Binder variants against actin-related protein 2/3 complex subunit 3

The target is actin-related protein 2/3 complex subunit 3.

Target sequence: MPAYNSMFNDDPEVPRLIGNVPLLPLRTKTRGPAYVLPTANIPAHDSPDPDSESYDILDEVLSLFRANTFFRNFEIQGHADRLLIYGILFVSECLGKVRPTHSLRDATKEVMNVALDLNFSIPGDPGFPLNQMYEPPRDRQDAEQLRQYLSQVRQELSTRLLARVYEDSEDGKPSKWWLSFTKRKFMGKSL

Starting binder: PSDLEILKIKYEETLNFFKSNGIDSPEDVEKFKEIFLEVMRDYLKALKNQELYEEIKKWVKEQ

Predicted complex (target, then binder):
Amino acid sequence: MPAYNSMFNDDPEVPRLIGNVPLLPLRTKTRGPAYVLPTANIPAHDSPDPDSESYDILDEVLSLFRANTFFRNFEIQGHADRLLIYGILFVSECLGKVRPTHSLRDATKEVMNVALDLNFSIPGDPGFPLNQMYEPPRDRQDAEQLRQYLSQVRQELSTRLLARVYEDSEDGKPSKWWLSFTKRKFMGKSL
Amino acid sequence: PSDLEILKIKYEETLNFFKSNGIDSPEDVEKFKEIFLEVMRDYLKALKNQELYEEIKKWVKEQ
Repeated sequence: MPAYNSMFNDDPEVPRLIGNVPLLPLRTKTRGPAYVLPTANIPAHDSPDPDSESYDILDEVLSLFRANTFFRNFEIQGHADRLLIYGILFVSECLGKVRPTHSLRDATKEVMNVALDLNFSIPGDPGFPLNQMYEPPRDRQDAEQLRQYLSQVRQELSTRLLARVYEDSEDGKPSKWWLSFTKRKFMGKSL
Repeated sequence: PSDLEILKIKYEETLNFFKSNGIDSPEDVEKFKEIFLEVMRDYLKALKNQELYEEIKKWVKEQ
């Protein structure tokens, strides 16, 4: 089975790149450099249709995260794949903070501590796990913009993920199906 | 093996993984089928292969 690639590799508009990471538009209220897409008027645990103007790379990350548990072979075909890889790794980190005993309130605290922390590594930092696949920002201004963009990504992914993990919870506990699917590391890496 | 056979193997491997972690009641197995098909729908839509999705969907519903 071939690995899939981001549908955003095929966008007709050339995205702004910092290093080789595209600053793709986001459906978000979090401040930052991303172009803001319209709200979708859908439940928090759902995504709009992929043809919608409001469908973003983060919807794609969450939709395809579980499929990557089955298929460990991934080959980058375009710039959006780097953002897809980053998002999948971040979702995996967030799920690692969720315990089966956590209420939504407890899990939100643990996950948002990670998402709101601005000291995460970016491409070019010694601690960034995927430096072989990513180009660093050219200068400090670009590095700051990339950090702000990735902070938008991290915060938005965290919120959308938690909504899905607790979507159909009758006992207030996280979905064992989300926690069980994420016990395998994507690409053998963590952020 | 064909792409369909690969998907059947992944179904069985993942189901067995969940069973080894204590997720194997009849209700759990039915929920697993629903989730597997959600995942395959999104994956095979990304690969633009609706025909393969219909094939694996038919097979899963027979399990």

All structures and outcomes here come from computational prediction of the binding interface, not from measurement.

The first design makes the mutation L47->Q in the binder's second helix, where leucine rests against target P2. Predicted affinity stays about the same. Glutamine hydrogen-bonds to the backbone of target A3, perhaps offsetting lost nonpolar contact, including that of binder L52 with target M1. The starting binder remains the current lead.

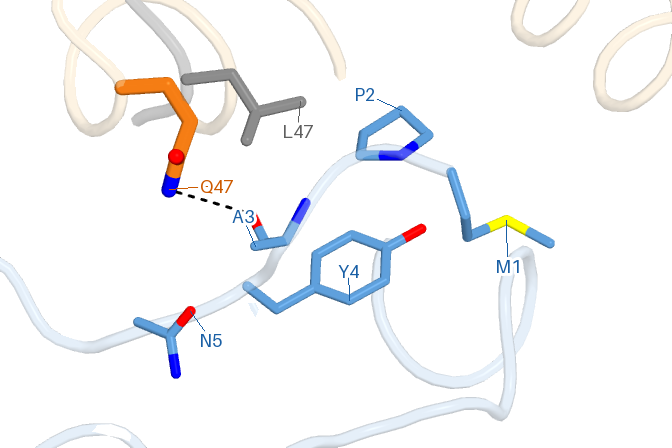
L47->Q near target M1, P2 and A3, with the old side chain gray, the new one orange and target residues blue. These views use one predicted model apiece and draw its polar contacts as dashes; the text counts only contacts that most of the models share.

F32->L replaces a second-helix ring that lies against target W177. The predicted effect is neutral, and the mutation is left behind. Leucine also reaches W177, suggesting that this contact does not require an aromatic ring.

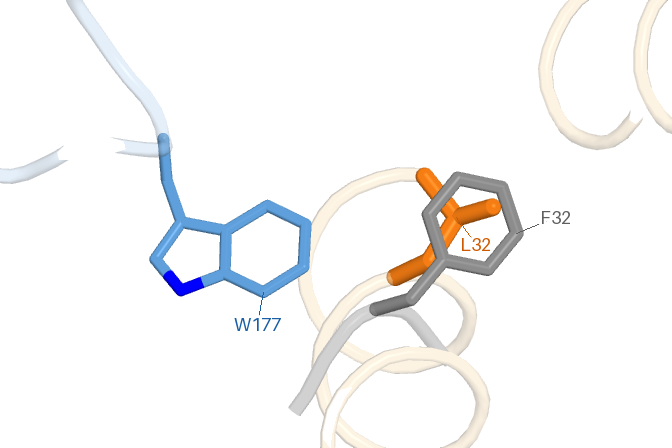
F32->L beside target W177.

Farther along that helix, A46->R replaces a small side chain touching target Y4. This design is predicted to bind about as well as the current lead and is not kept. Arginine forms a salt bridge with target E60, but binder Y43 loses contact with target A67, so gain and loss may cancel.

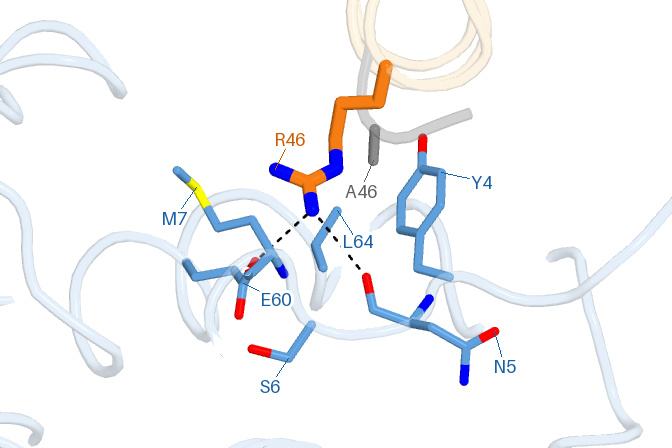
A46->R with target Y4, E60 and L64.

F36->Q puts a polar amide where a second-helix ring meets target F70. Predicted binding hardly changes, and F36 stays. Glutamine only grazes target R66, and the binder shifts. Its L7 and K10 now reach target Y4, possibly compensating for losses such as the salt bridge from binder E38 to target R66.

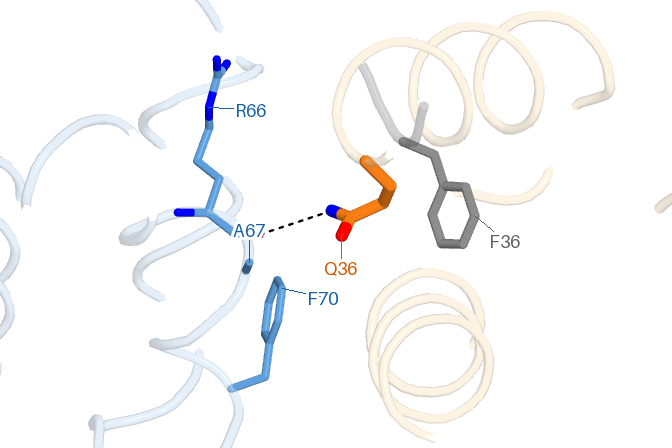
F36->Q near target R66, A67 and F70.

V39->K changes the middle of the second helix, where valine nestles against target R66, A67 and F70. The mutation is predicted to weaken binding and is dropped. The binder cannot be placed reliably, so its new contacts are unknown. A long, charged side chain probably suits this largely nonpolar spot poorly.

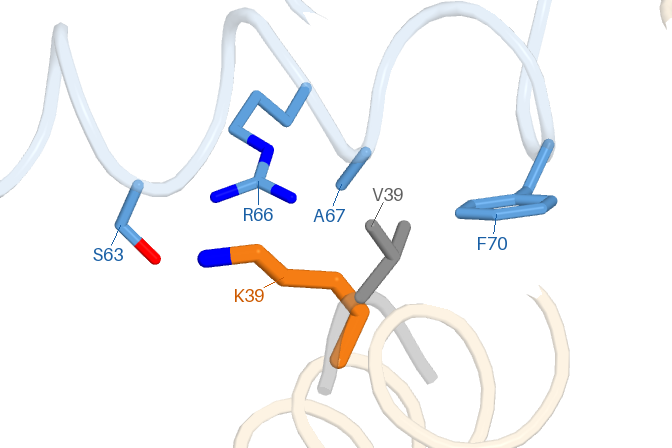
V39->K with target R66, A67 and F70.

In the first helix, F17->W enlarges a ring that leans on target K183. Predicted affinity is essentially unchanged, so the current lead stands. Tryptophan touches target S180 as well as K183, but the extra surface apparently adds little.

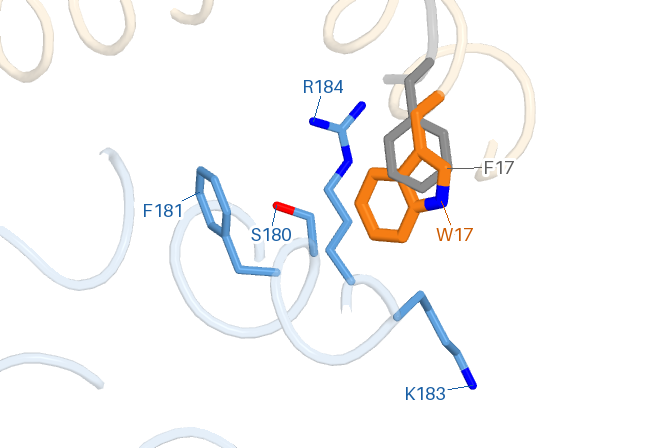
F17->W beside target S180 and K183.

L44->K adds a charge at a second-helix position that just brushes target M1. The predicted effect is negligible, and leucine is retained. Lysine finds no lasting partner on the target, which suggests a peripheral position, although a few contacts rearrange elsewhere.

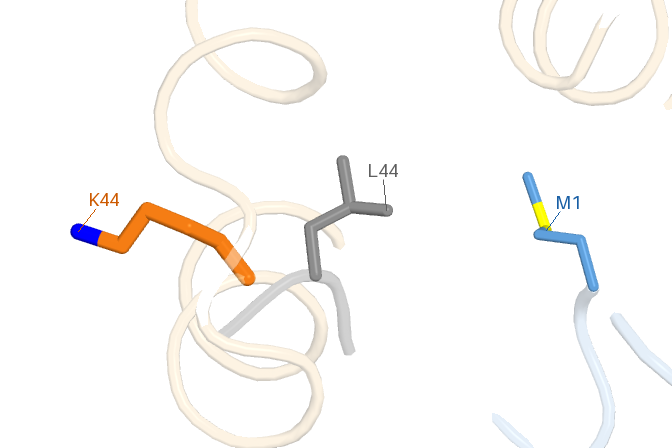
L44->K near target M1.

L7->I moves the branch point of a first-helix side chain touching target M1. The design is predicted to bind much as before and is set aside. Isoleucine keeps the M1 contact, so either shape seems to serve.

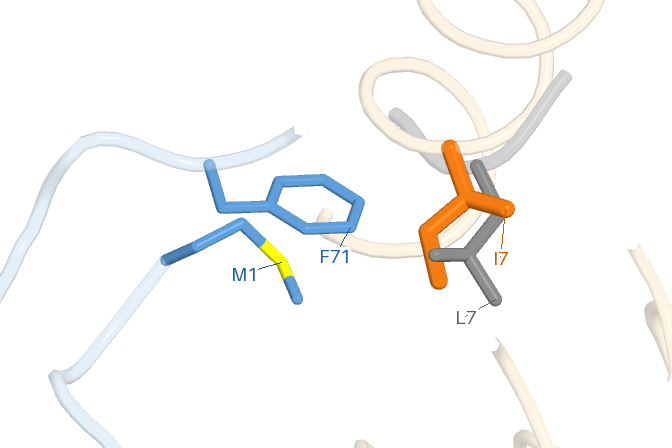
L7->I with target M1 and F71.

V39->I adds one carbon to the valine lying against target R66, A67 and F70. Predicted affinity increases, and this design becomes the current lead. Isoleucine contacts target R66 and A67 and extends to F181. It probably fills the space more fully while staying nonpolar, unlike lysine.

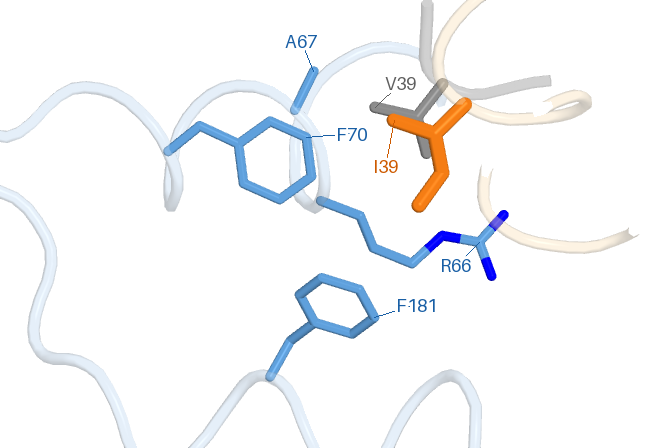
V39->I among target R66, A67, F70 and F181.

On that background, F17->D swaps the ring next to target K183 for a short acid. Predicted binding holds level, and the mutation is not carried forward. Aspartate makes a salt bridge with target R184, which may substitute for the ring's packing.

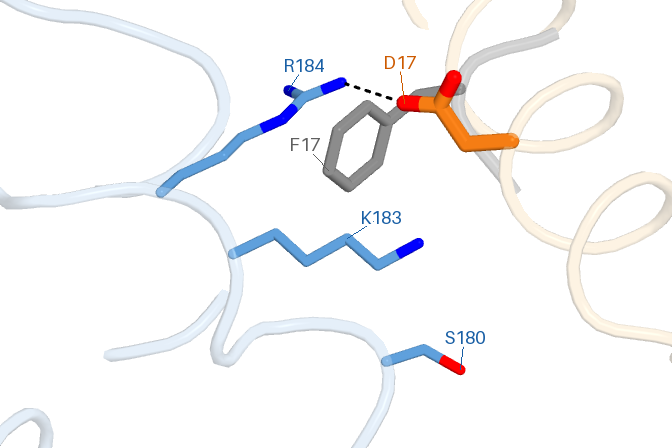
F17->D near target K183 and R184.

R41->K exchanges basic residues at a second-helix position with no persistent target contact. There is no appreciable predicted effect, and arginine stays. Lysine also makes no stable contact, as seems reasonable for a conservative change outside the interface.

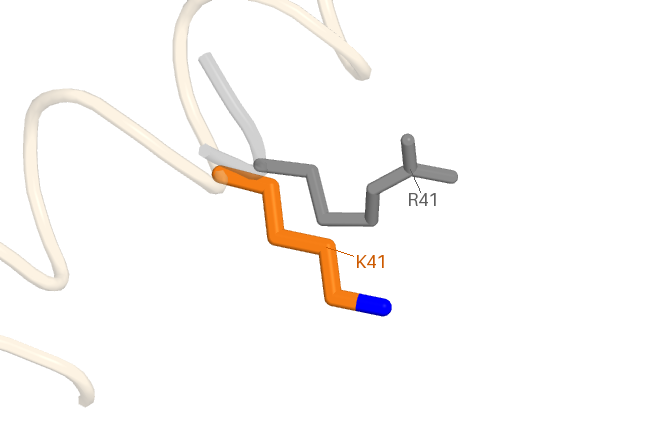
R41->K, with no target residue close enough to draw.

A46->L enlarges an alanine that, in the current lead, touches target L64. The design is predicted to bind more tightly and takes over as the current lead, carrying I39 and L46. Leucine reaches target Y4, P50 and L64, while binder Y43 trades contact with target Y4 for L64 and a hydrogen bond to N73. Nonpolar bulk seems to suit this patch, where arginine brought no gain in the starting binder.

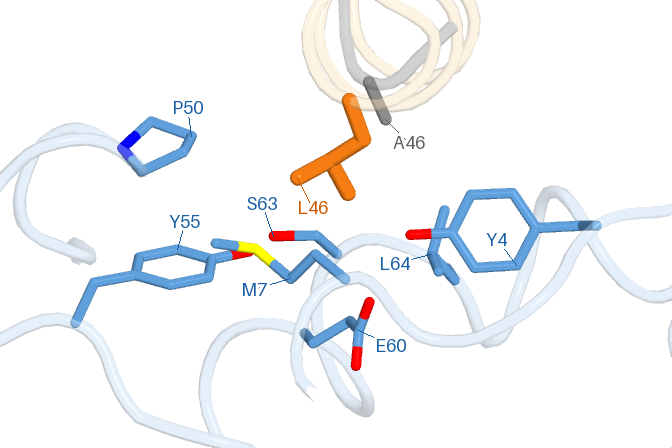
A46->L among target Y4, P50 and L64.

K31->F replaces a second-helix lysine that lies along target W177 and forms a salt bridge with target D168. The predicted effect is negative, so lysine remains. Phenylalanine keeps the W177 contact but cannot pair with D168. Having no polar group at this spot may be the cost.

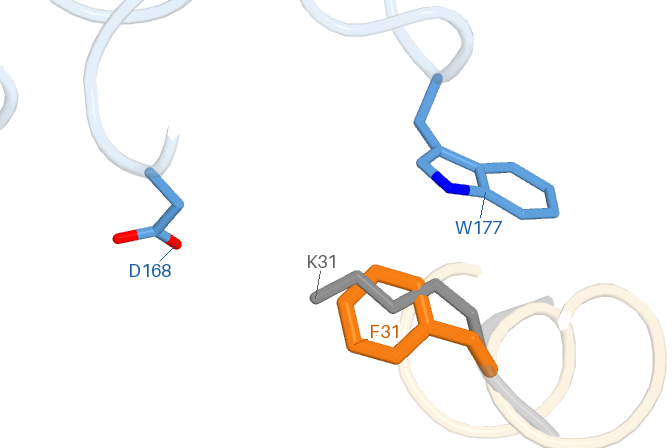
K31->F with target D168 and W177.

K31->E reverses the charge of that same lysine beside target D168 and W177. Predicted affinity barely moves, and the current lead is unchanged. Glutamate also gives up the salt bridge, but it both touches and hydrogen-bonds to W177. Losing the bridge is therefore unlikely to explain the phenylalanine result alone, and either polar interaction may suffice.

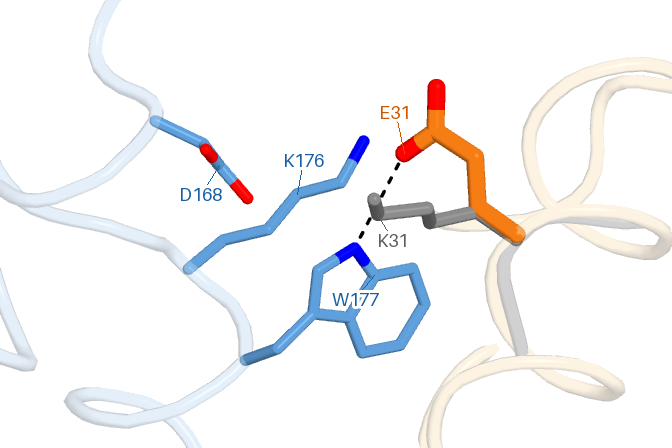
K31->E near target D168, K176 and W177.

I39->E introduces an acid where isoleucine now contacts target R66, A67, F70 and F181. This design is predicted to bind far worse and is discarded. Glutamate gains a salt bridge to R66 and a hydrogen bond to the A67 backbone, but the F181 contact disappears and binder E38 loses its own bridge to R66. As with lysine, burying a charge here probably costs more than it returns.

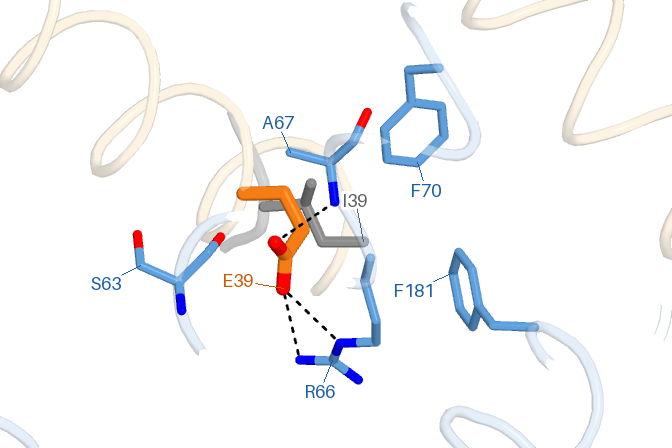
I39->E among target R66, A67, F70 and F181.

In the first helix, T14->M replaces a small polar residue touching target F70. The mutation is predicted to strengthen binding and joins I39 and L46 in the current lead. Methionine still meets F70, binder F17 gains contact with target F70 and F181, and binder N21 hydrogen-bonds to target K183. Binder F36, I39 and M40 lose contact with F70, so the benefit may come from repacking that ring against the first helix.

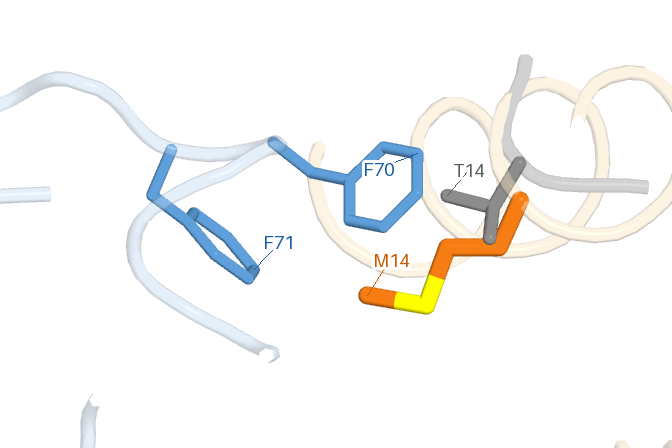
T14->M beside target F70 and F71.

E13->P changes the neighboring first-helix residue, which only skims target F70. Predicted affinity decreases, and glutamate is kept. Proline makes no consistent target contact, and the hydrogen bonds from binder D3 to target M1 and binder N21 to target K183 vanish. Lacking a backbone amide hydrogen, proline likely distorts the helix that positions them.

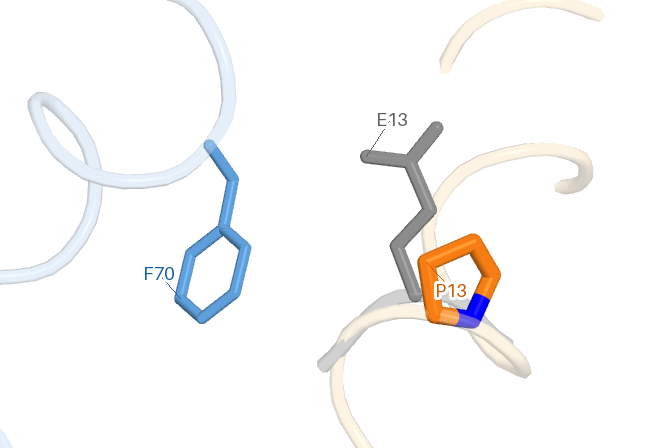
E13->P near target F70.

The best design overall is T14->M/V39->I/A46->L, which has a confidently modelled interface and is predicted to bind far better than the starting binder.

Final sequence: PSDLEILKIKYEEMLNFFKSNGIDSPEDVEKFKEIFLEIMRDYLKLLKNQELYEEIKKWVKEQ

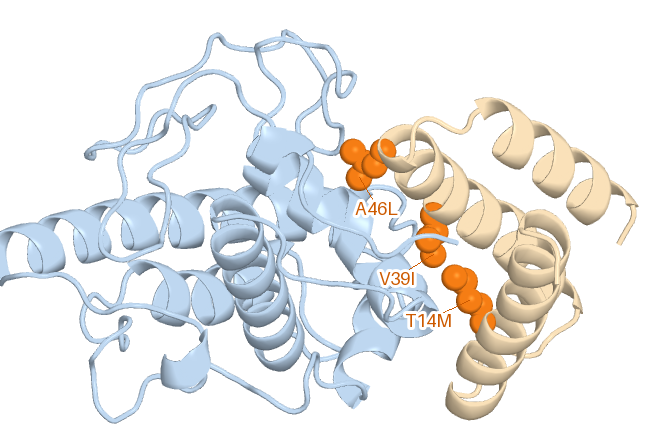
The final complex, with the target pale blue, the binder pale orange and the side chains of T14->M/V39->I/A46->L as orange spheres.

The predictions favor a binder whose first two helices present well-fitted nonpolar side chains. Binder position 39, against target R66 and A67, is the most sensitive one tested and does best with isoleucine. Position 46 favors leucine against target Y4, P50, Y55 and L64, and position 14 favors methionine against target F70. In the final model, binder F18, I23, F32 and I35 also gather around target W177, while binder D28, E38 and K45 form salt bridges with target K176, R66 and D49, respectively. Of these supporting residues only F32 is varied, and leucine serves about as well.

Binder position 31 appears to prefer a side chain that can touch target W177 while making a polar interaction, whereas positions 17, 36, 41, 44 and 47 tolerate the polar replacements tried. The predictions argue against a charge at 39, phenylalanine at 31 and proline at 13. They also give little reason to add a salt bridge or hydrogen bond for its own sake, since every predicted gain here comes from a larger nonpolar side chain at a position already touching the target.